# Reshaping a nanobody against a TriTu family immunity protein

An arginine stands out on the strands that form this binding site, a positive charge with acidic side chains on either side and hydrophobic residues nearby. It belongs to our target, a TriTu family immunity protein from Myxococcaceae. The binder is a 118-residue nanobody.

Target sequence: MRTGILEAFHRWFSECGARLASPGVSIEFREVTNGDPRSARIDLESDSKLGRATVWETGLCDLELLDVETQEPLLYRHHEQLTPARLAAVLDEFAGHFGHPA

Starting nanobody: EVQLVESGGGLVQPGGSLRLSCAASGYTFSLNDMGWYRQAPGKGREFVAAIRYNGRIYYADSVKGRFTISRDNSKNTVYLQMNSLRAEDTAVYYCAASSEDSIIIKYWGQGTQVTVSS

Structure prediction before any mutation:
């Protein structure tokens, strides 16, 4: 059985990502099951930054970060052909923008 | 396919008020972040206000306390109530929206002129 990238994303959130929730930082995980390809995402919000990481079942991932005050993009990063292990590393690095250890 | 149409701009005296509206068409905007930007002659486009799909609201410091953003998802419309207008608020105001998949603005309206009397 091939482990799906969205299953890996959900596992990352359950084991690591949920710990990012803290005073002043909120995180929400959501699956988009009616899309083709299917996808999942996290939304992160703090007093200074808005972030979204979106992962499609095809192994694509978009990382987006905005400044709250100006709404200007601070980061856009696109990844392709991610494996579960590489996805975890990518998500850990992204979450680091919200002041939390990997 | 997605269209944003602003209305409500005009000429107003300093201290006055205007209410801008932005009607969206194409598909349901309840999942999109929406906002207002403005551009004065010879300047870059600057952020004014945003309202996220989850209802969270952000303002630029220069308008905080004077402007109020709101949305009516049943009408696919976002509003900007502008009070205590100043000459420096003179600009073309643009409605903006993200796509469902992104927090980055993808769609822009054509703009509506706001002029605070000289």
């Amino acid at each position: 059985m091939r482990t799906g990238i969205l299953e890996a994303f959900h596992r990352w959130f359950s084991e690591c990502g949920a710990r990012l929730a803290s005073p002043g930082v909120s995180i929400e995980f959501r699956e988009v099951t009616n899309g083709d390809p299917r996808s999942a995402r996290i939304d992160l919000e703090s007093d200074s930054k808005l972030g979204r990481a979106t992962v499609w079942e095809t192994g694509l991932c978009d990382l987006e970060l905005l400044d709250v005050e100006t709404q200007e993009p601070l980061l856009y990063r696109h990844h392709e052909q991610l494996t579960p292990a590489r996805l975890a590393a990518v998500l850990d690095e992204f979450a680091g923008h919200f002041g939390h250890p990997a | 396919e997605v269209q944003l149409v602003e209305s409500g701009g005009g000429l107003v005296q300093p201290g006055g008020s205007l209410r801008l509206s932005c009607a969206a068409s194409g598909y349901t905007f309840s999942l999109n972040d929406m906002g207002w930007y403005r551009q004065a002659p010879g300047k870059g486009r600057e952020f004014v206000a945003a309202i996220r799909y989850n209802g969270r609201i952000y303002y630029a410091d220069s308008v905080k306390g004077r402007f109020t953003i709101s949305r009516d998802n049943s009408k696919n419309t976002v509003y900007l109530q502008m009070n205590s207008l100043r000459a420096e608020d003179t600009a073309v105001y643009y409605c903006a929206a993200s796509s469902e998949d992104s927090i980055i603005i993808k769609y822009w309206g054509q703009g509506t002129q706001v002029t605070v009397s000289s």

All structures and outcomes here are computed, with a prediction model's interface score standing in for an assay. Each mutant is built on the best design so far, the baseline, and compared with it. Numbering is sequential along each chain rather than following an antibody scheme. Swaps are always in the binder, and both chains have an R52.

At the outset, the binder's CDR2 gathers R52, N54, R56 and Y58 around target E45, while its Y53 reaches target R30 and D43. CDR3 lies along target R41, R52 and E64.

## CDR2 and CDR3 across the strands

The mutant Y53->S + I103->L + I104->V is predicted to bind worse. Binder Y53 packs on target R30 and hydrogen-bonds to D43, whereas serine only bonds to R41. L103 keeps most of the isoleucine's contacts but misses target L50, and V104 hardly reaches E64. Binder R52 also loses its salt bridge to target E45. Thinner packing is a plausible cause, though the swaps cannot be separated.

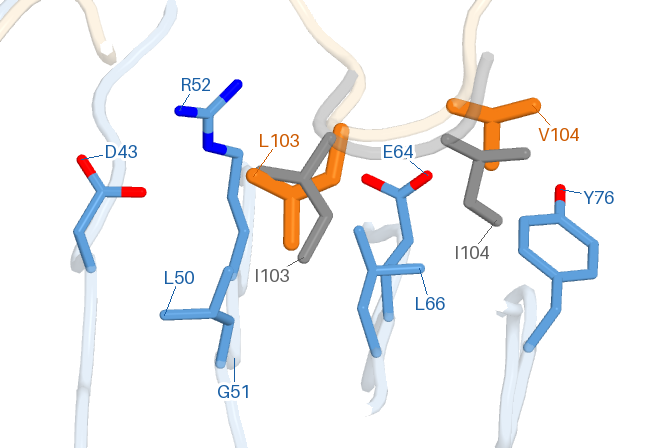
I103->L and I104->V near target L50, E64 and L66, with old side chains in gray, new ones in orange and target residues in blue. Only one of the repeated predictions is pictured each time, with dashes for its possible hydrogen bonds; only those that persist from model to model count as bonds in the text.

With Y59->L + S102->L + I103->Y, predicted binding is greatly reduced, and the model cannot place the nanobody reliably. Binder Y59 has no stable contact to lose, but S102 hydrogen-bonds to target E64, and I103 nestles among L50, G51, R52, E64 and L66. Leucine cannot supply the serine's hydroxyl, and tyrosine may be too bulky for the isoleucine's space.

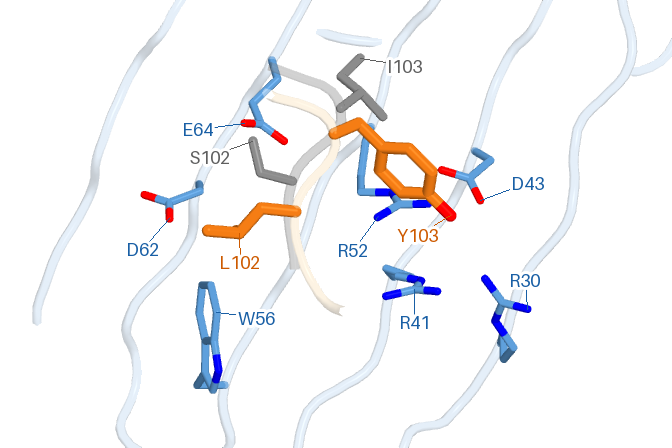
I103->Y and S102->L, overlaid on the baseline pose, near target R52, W56 and E64.

N32->L + N54->S + E100->Y is inferior by the score. Binder position 32 makes no lasting contact with either side chain. The shorter S54 loses the hydrogen bond to target E45. Y100 packs on target V32 and keeps a backbone bond to R41, but not the one to R52. New bonds form elsewhere, apparently without making up the difference.

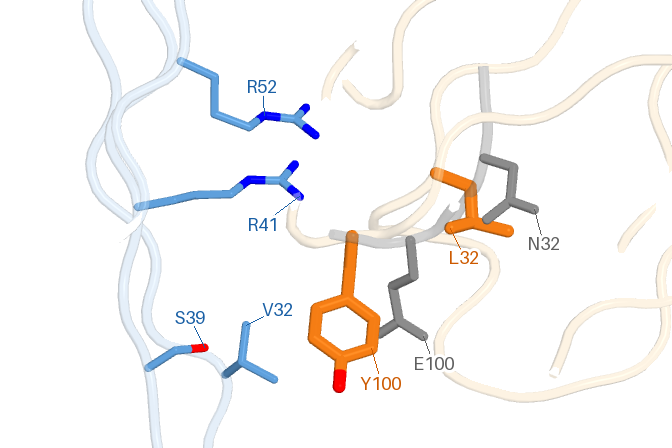
E100->Y and N32->L with target V32, S39, R41 and R52.

Y53->E + I104->K is expected to hurt badly, and no dependable pose emerges. Both swaps put a charge where an uncharged side chain packs. Glutamate might suit target R30, but acidic E28 and D43 lie close by, and lysine might suit target E64, but it gives up a branched hydrophobic shape. Either swap could be responsible.

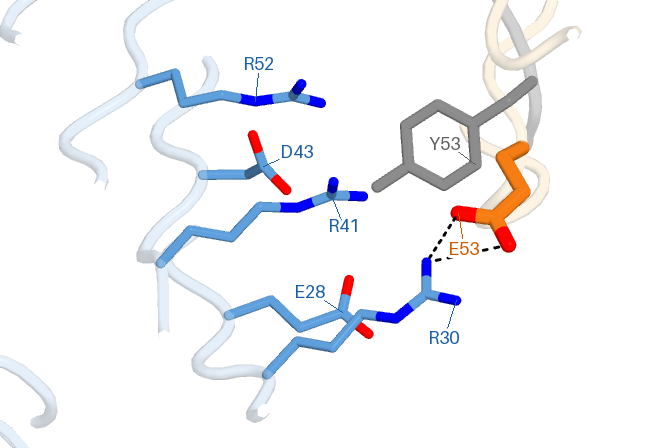
Y53->E among target E28, R30 and D43.

R56->I + S102->K is predicted to diminish binding sharply. Binder K102 forms a salt bridge with target D62, though it now only packs on E64, where serine made a hydrogen bond. I56 cannot keep the arginine's salt bridge to target E45, and binder R52 loses its own as well. One new ion pair seems a poor exchange for these losses.

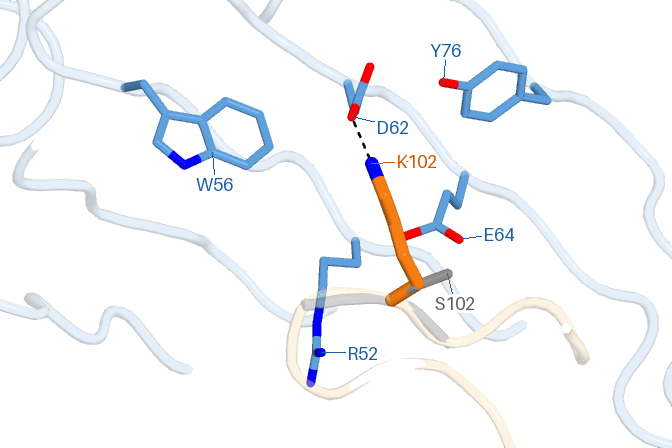
S102->K near target W56, D62 and E64.

The single swap I104->P is predicted to bind far worse, leaving the complex without a trustworthy pose. Binder I104 only packs on target E64, a modest contact for so large an effect. Proline restricts the backbone, so it may disturb neighboring I103, whose main chain bonds to E64.

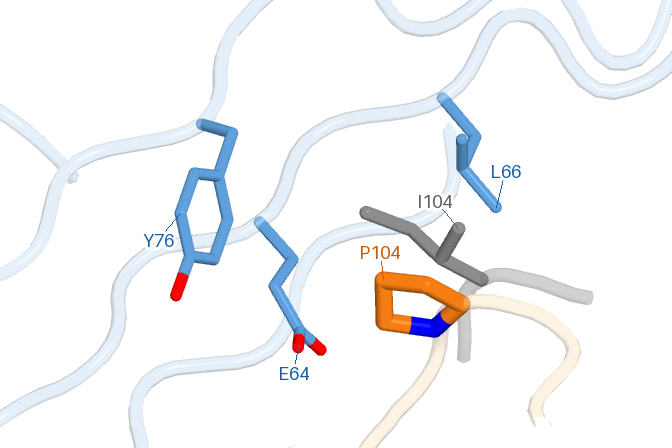
I104->P beside target E64, L66 and Y76.

## Around target E45 and the neighboring strands

Y58->E reduces predicted binding. The binder's tyrosine does two jobs, bonding to target E45 with its hydroxyl and covering L50 and V68 with its ring. Glutamate does neither, and it brings a negative charge close to E45. Its new hydrogen bond to target Q71 appears too little to compensate.

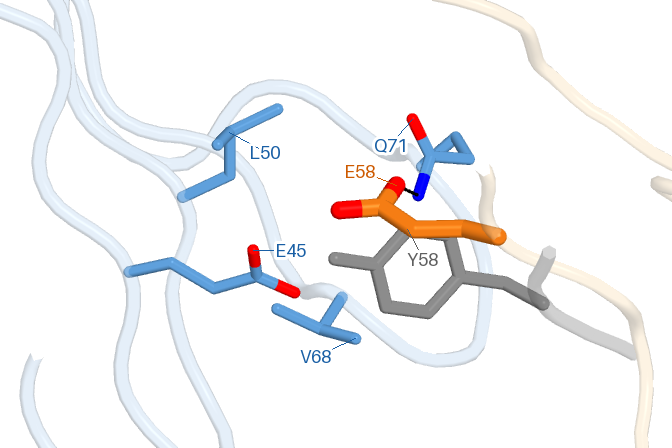
Y58->E with target E45, L50, V68 and Q71.

Y53->Q leaves predicted binding essentially unchanged, so the baseline stays. Binder Q53 hydrogen-bonds to target R30, replacing the ring's packing there and its bond to D43. Binder R52 loses its salt bridge to target E45 too, so that loss does not always lower the prediction. A neutral polar side chain can evidently stand in for tyrosine here.

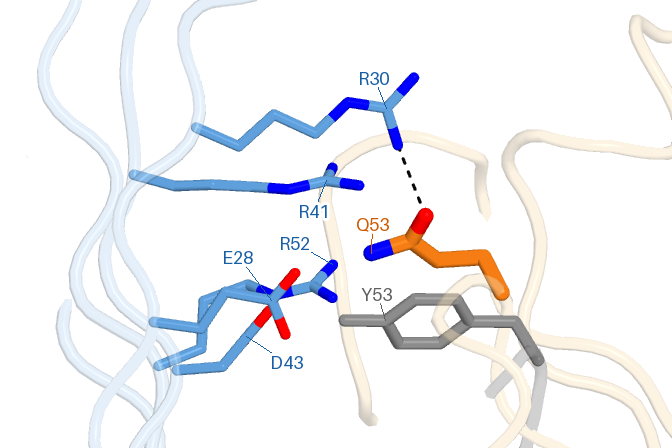
Y53->Q near target E28, R30 and D43.

By the score, R56->Y is far inferior, and the model settles on no reliable arrangement. Binder R56 both packs on target E45 and pairs with its charge, a pairing that tyrosine cannot offer. Together with the earlier isoleucine mutant, this suggests that the position needs its long, positive side chain.

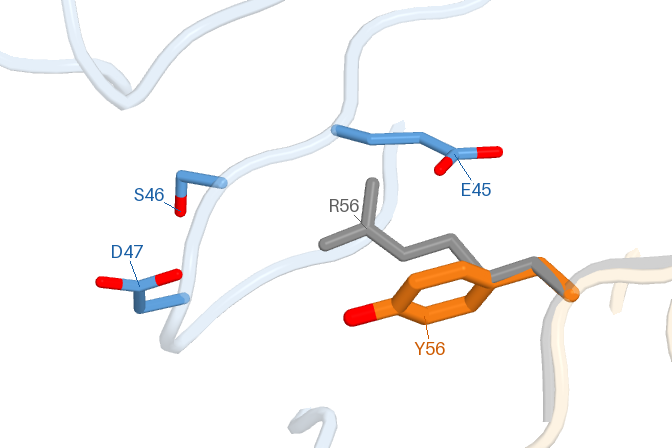
R56->Y, overlaid on the baseline pose, beside target E45, S46 and D47.

## Across the middle of the site

Y59->N + S102->R + I104->K is expected to hurt severely, again with an uncertain pose. Binder Y59 makes no steady contact, while S102 and I104 both meet target E64. Two positive charges might seem a good match for that glutamate, but target R52 is also near. Crowding or repulsion may be at work, although no contacts can be trusted to confirm it.

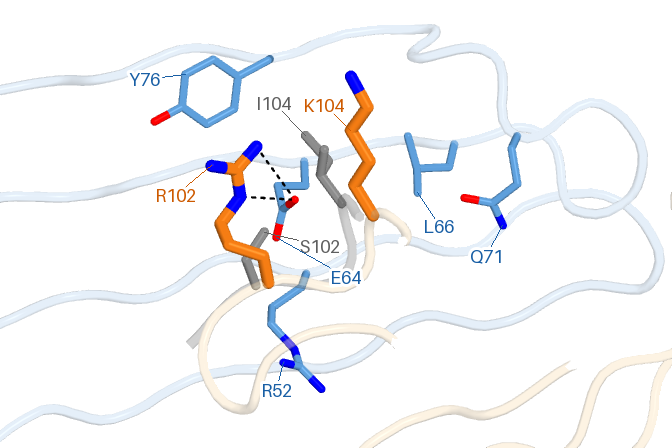
S102->R and I104->K near target R52, E64 and L66.

A50->V + Y53->W + D101->Q is predicted to bind better. Binder position 50 only grazes target Q71, before and after. W53 gives up the tyrosine's hydrogen bond but spreads across target E28, R30 and D43. Where D101 brushed the surface, Q101 packs on target T54 and W56 and makes a backbone bond to T54. CDR1 joins in, with binder T28 bonding to target N34 and L31 meeting R30 and R41. The broader contact probably explains the gain, though no single swap can claim it. All three carry forward into the new baseline.

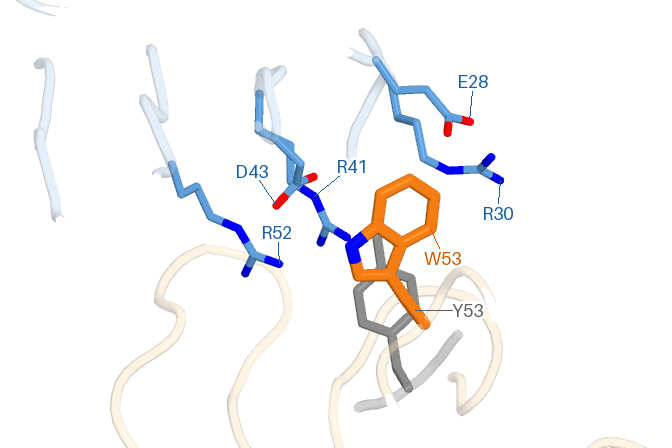
Y53->W against target E28, R30 and D43.

Predicted binding falls steeply with D33->W, which yields no credible pose. Binder D33 makes only glancing contact with target R52, although it forms a salt bridge there in several earlier mutants. Tryptophan removes that negative charge and may be too large for the gap.

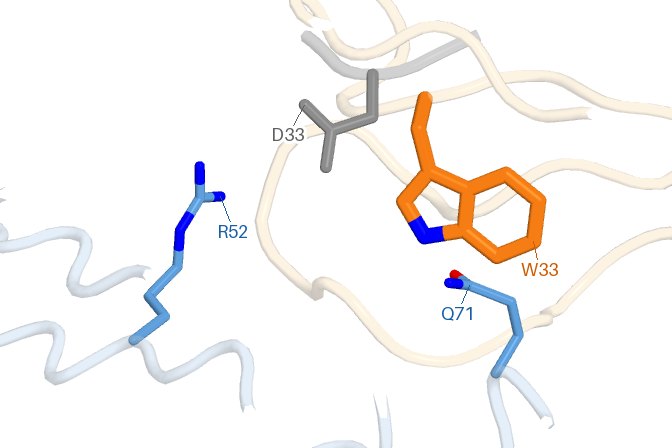
D33->W near target R52 and Q71.

Binder R52->K is predicted to bind worse. In the current baseline, this arginine forms salt bridges with both target D43 and E45 and packs on L50, despite sitting near the target's own R52. Lysine keeps the charge and the L50 contact but loses both bridges. Arginine's broad guanidinium group probably spans the two acids in a way that a single amine cannot.

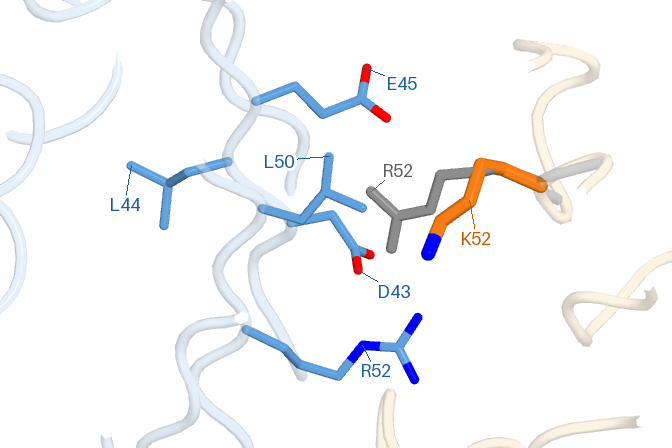
Binder R52->K among target D43, E45, L50 and R52.

## The target's V32 to N34 loop and adjacent strands

With T28->S + E100->Q, predicted binding is improved. Binder S28 drops the threonine's bond to target N34, but binder Y27 now packs on that residue and Q101 bonds to its backbone. Q100 keeps the glutamate's contacts with target V32, T33, N34 and R41, and adds bonds to the T33 and R52 backbones. An amide can donate hydrogen bonds as well as accept them, which may suit this loop, though the swaps are not tested apart. Both enter the baseline.

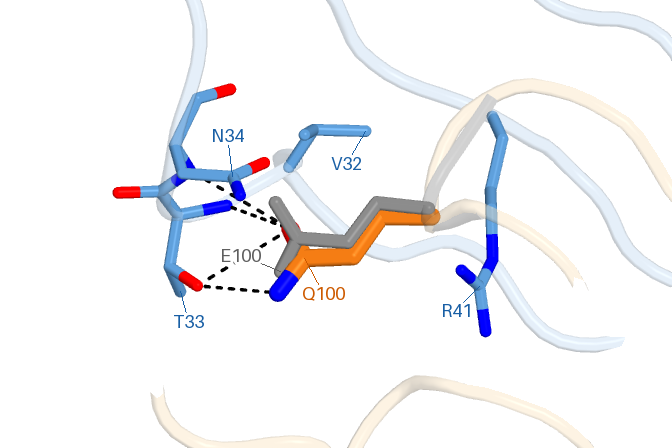
E100->Q beside target V32, T33, N34 and R41.

Q100->E + S102->V is predicted to bind much worse. The restored binder E100 packs on target N34 and keeps the backbone bond to R41, but the hydrogen bonds to the loop are gone. V102 packs on target W56, D62 and E64, at the cost of the serine's bonds to R52 and E64. Since earlier baselines tolerate E100, valine may account for much of the drop.

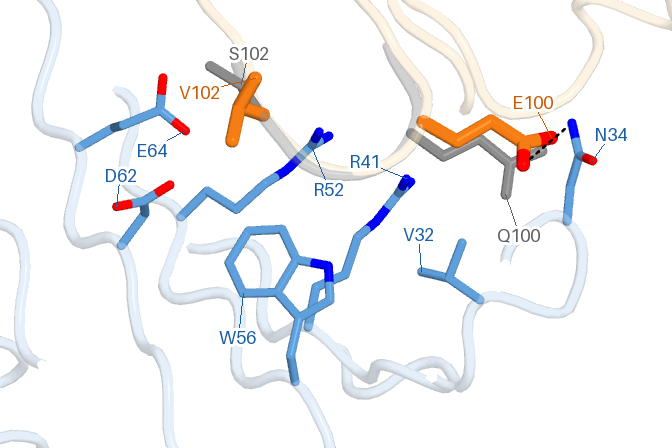
Q100->E and S102->V with target V32, N34, R52, W56 and E64.

W53->F is predicted to boost binding. The smaller ring packs on the same target residues, E28, R30 and D43, and neighboring binder N54 gains a hydrogen bond to E28. Phenylalanine may cover this surface while leaving its neighbor more room. It joins the baseline.

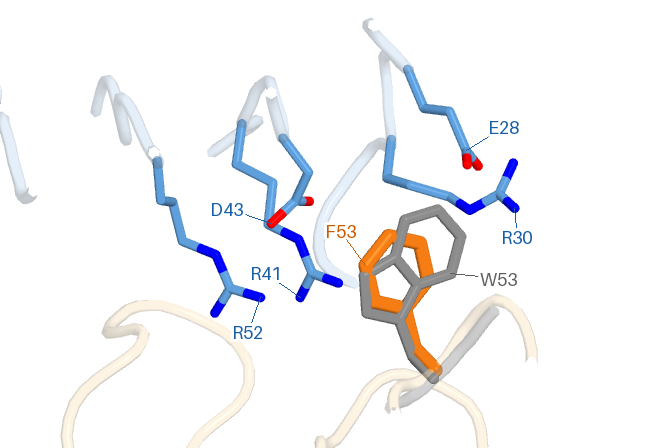
W53->F against target E28, R30 and D43.

Q100->Y + I104->V greatly diminishes predicted binding. Binder Y100 retains packing on target V32 and the backbone bond to R41, but none of the glutamine's bonds to T33, N34 or R52. Binder Q101 also loses contacts with the loop. I104, which by now packs on target P73, gives way to a valine that only skims E64 and L66. The broken loop network is a likely cause, but the shorter side chain at 104 may contribute.

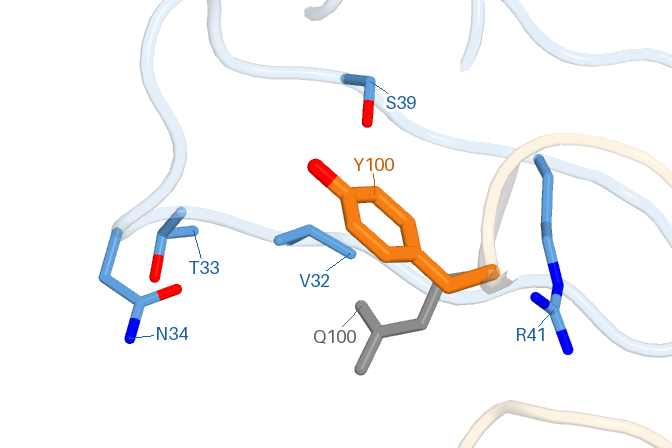
Q100->Y beside target V32, T33, N34 and R41.

## The whole interface

The best design carries T28->S + A50->V + Y53->F + E100->Q + D101->Q. It is predicted to bind far better than the starting nanobody, and its modelled interface is confident.

Final nanobody: EVQLVESGGGLVQPGGSLRLSCAASGYSFSLNDMGWYRQAPGKGREFVAVIRFNGRIYYADSVKGRFTISRDNSKNTVYLQMNSLRAEDTAVYYCAASSQQSIIIKYWGQGTQVTVSS

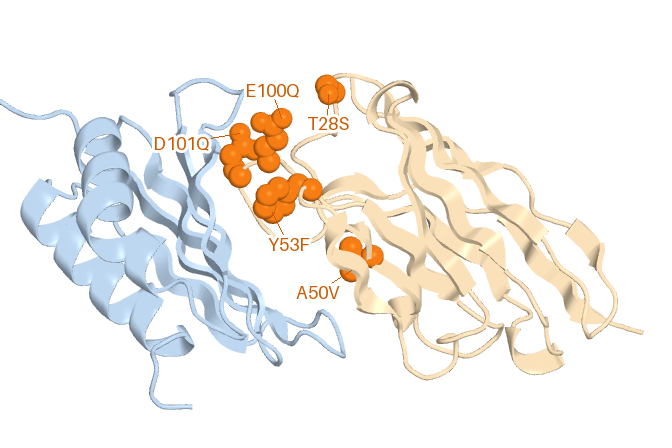
The final complex, with the target in pale blue, the binder in pale orange and side chains that differ from the start as orange spheres.

The predictions favor a binder that surrounds target E45 with complementary partners: arginines at 52 and 56, a hydrogen-bonding asparagine at 54, and a tyrosine at 58 that also covers L50 and V68. Over target E28, R30 and D43, they prefer phenylalanine at binder position 53, while tolerating other rings and glutamine.

In CDR3, they favor neutral amides at 100 and 101, which engage the target's V32 to N34 loop and, from 101, T54 and W56. A small hydroxyl at 102 suits target E64, and isoleucines at 103 and 104 pack on L50, L66 and P73. Most of these CDR3 preferences come from combined swaps, so they are less certain.

The single swaps to avoid, according to the predictions, are tryptophan at binder position 33, lysine at 52, tyrosine at 56, glutamate at 58 and proline at 104. Every mutant that replaces S102 or I104 also scores worse, including those that place a positive charge beside target E64.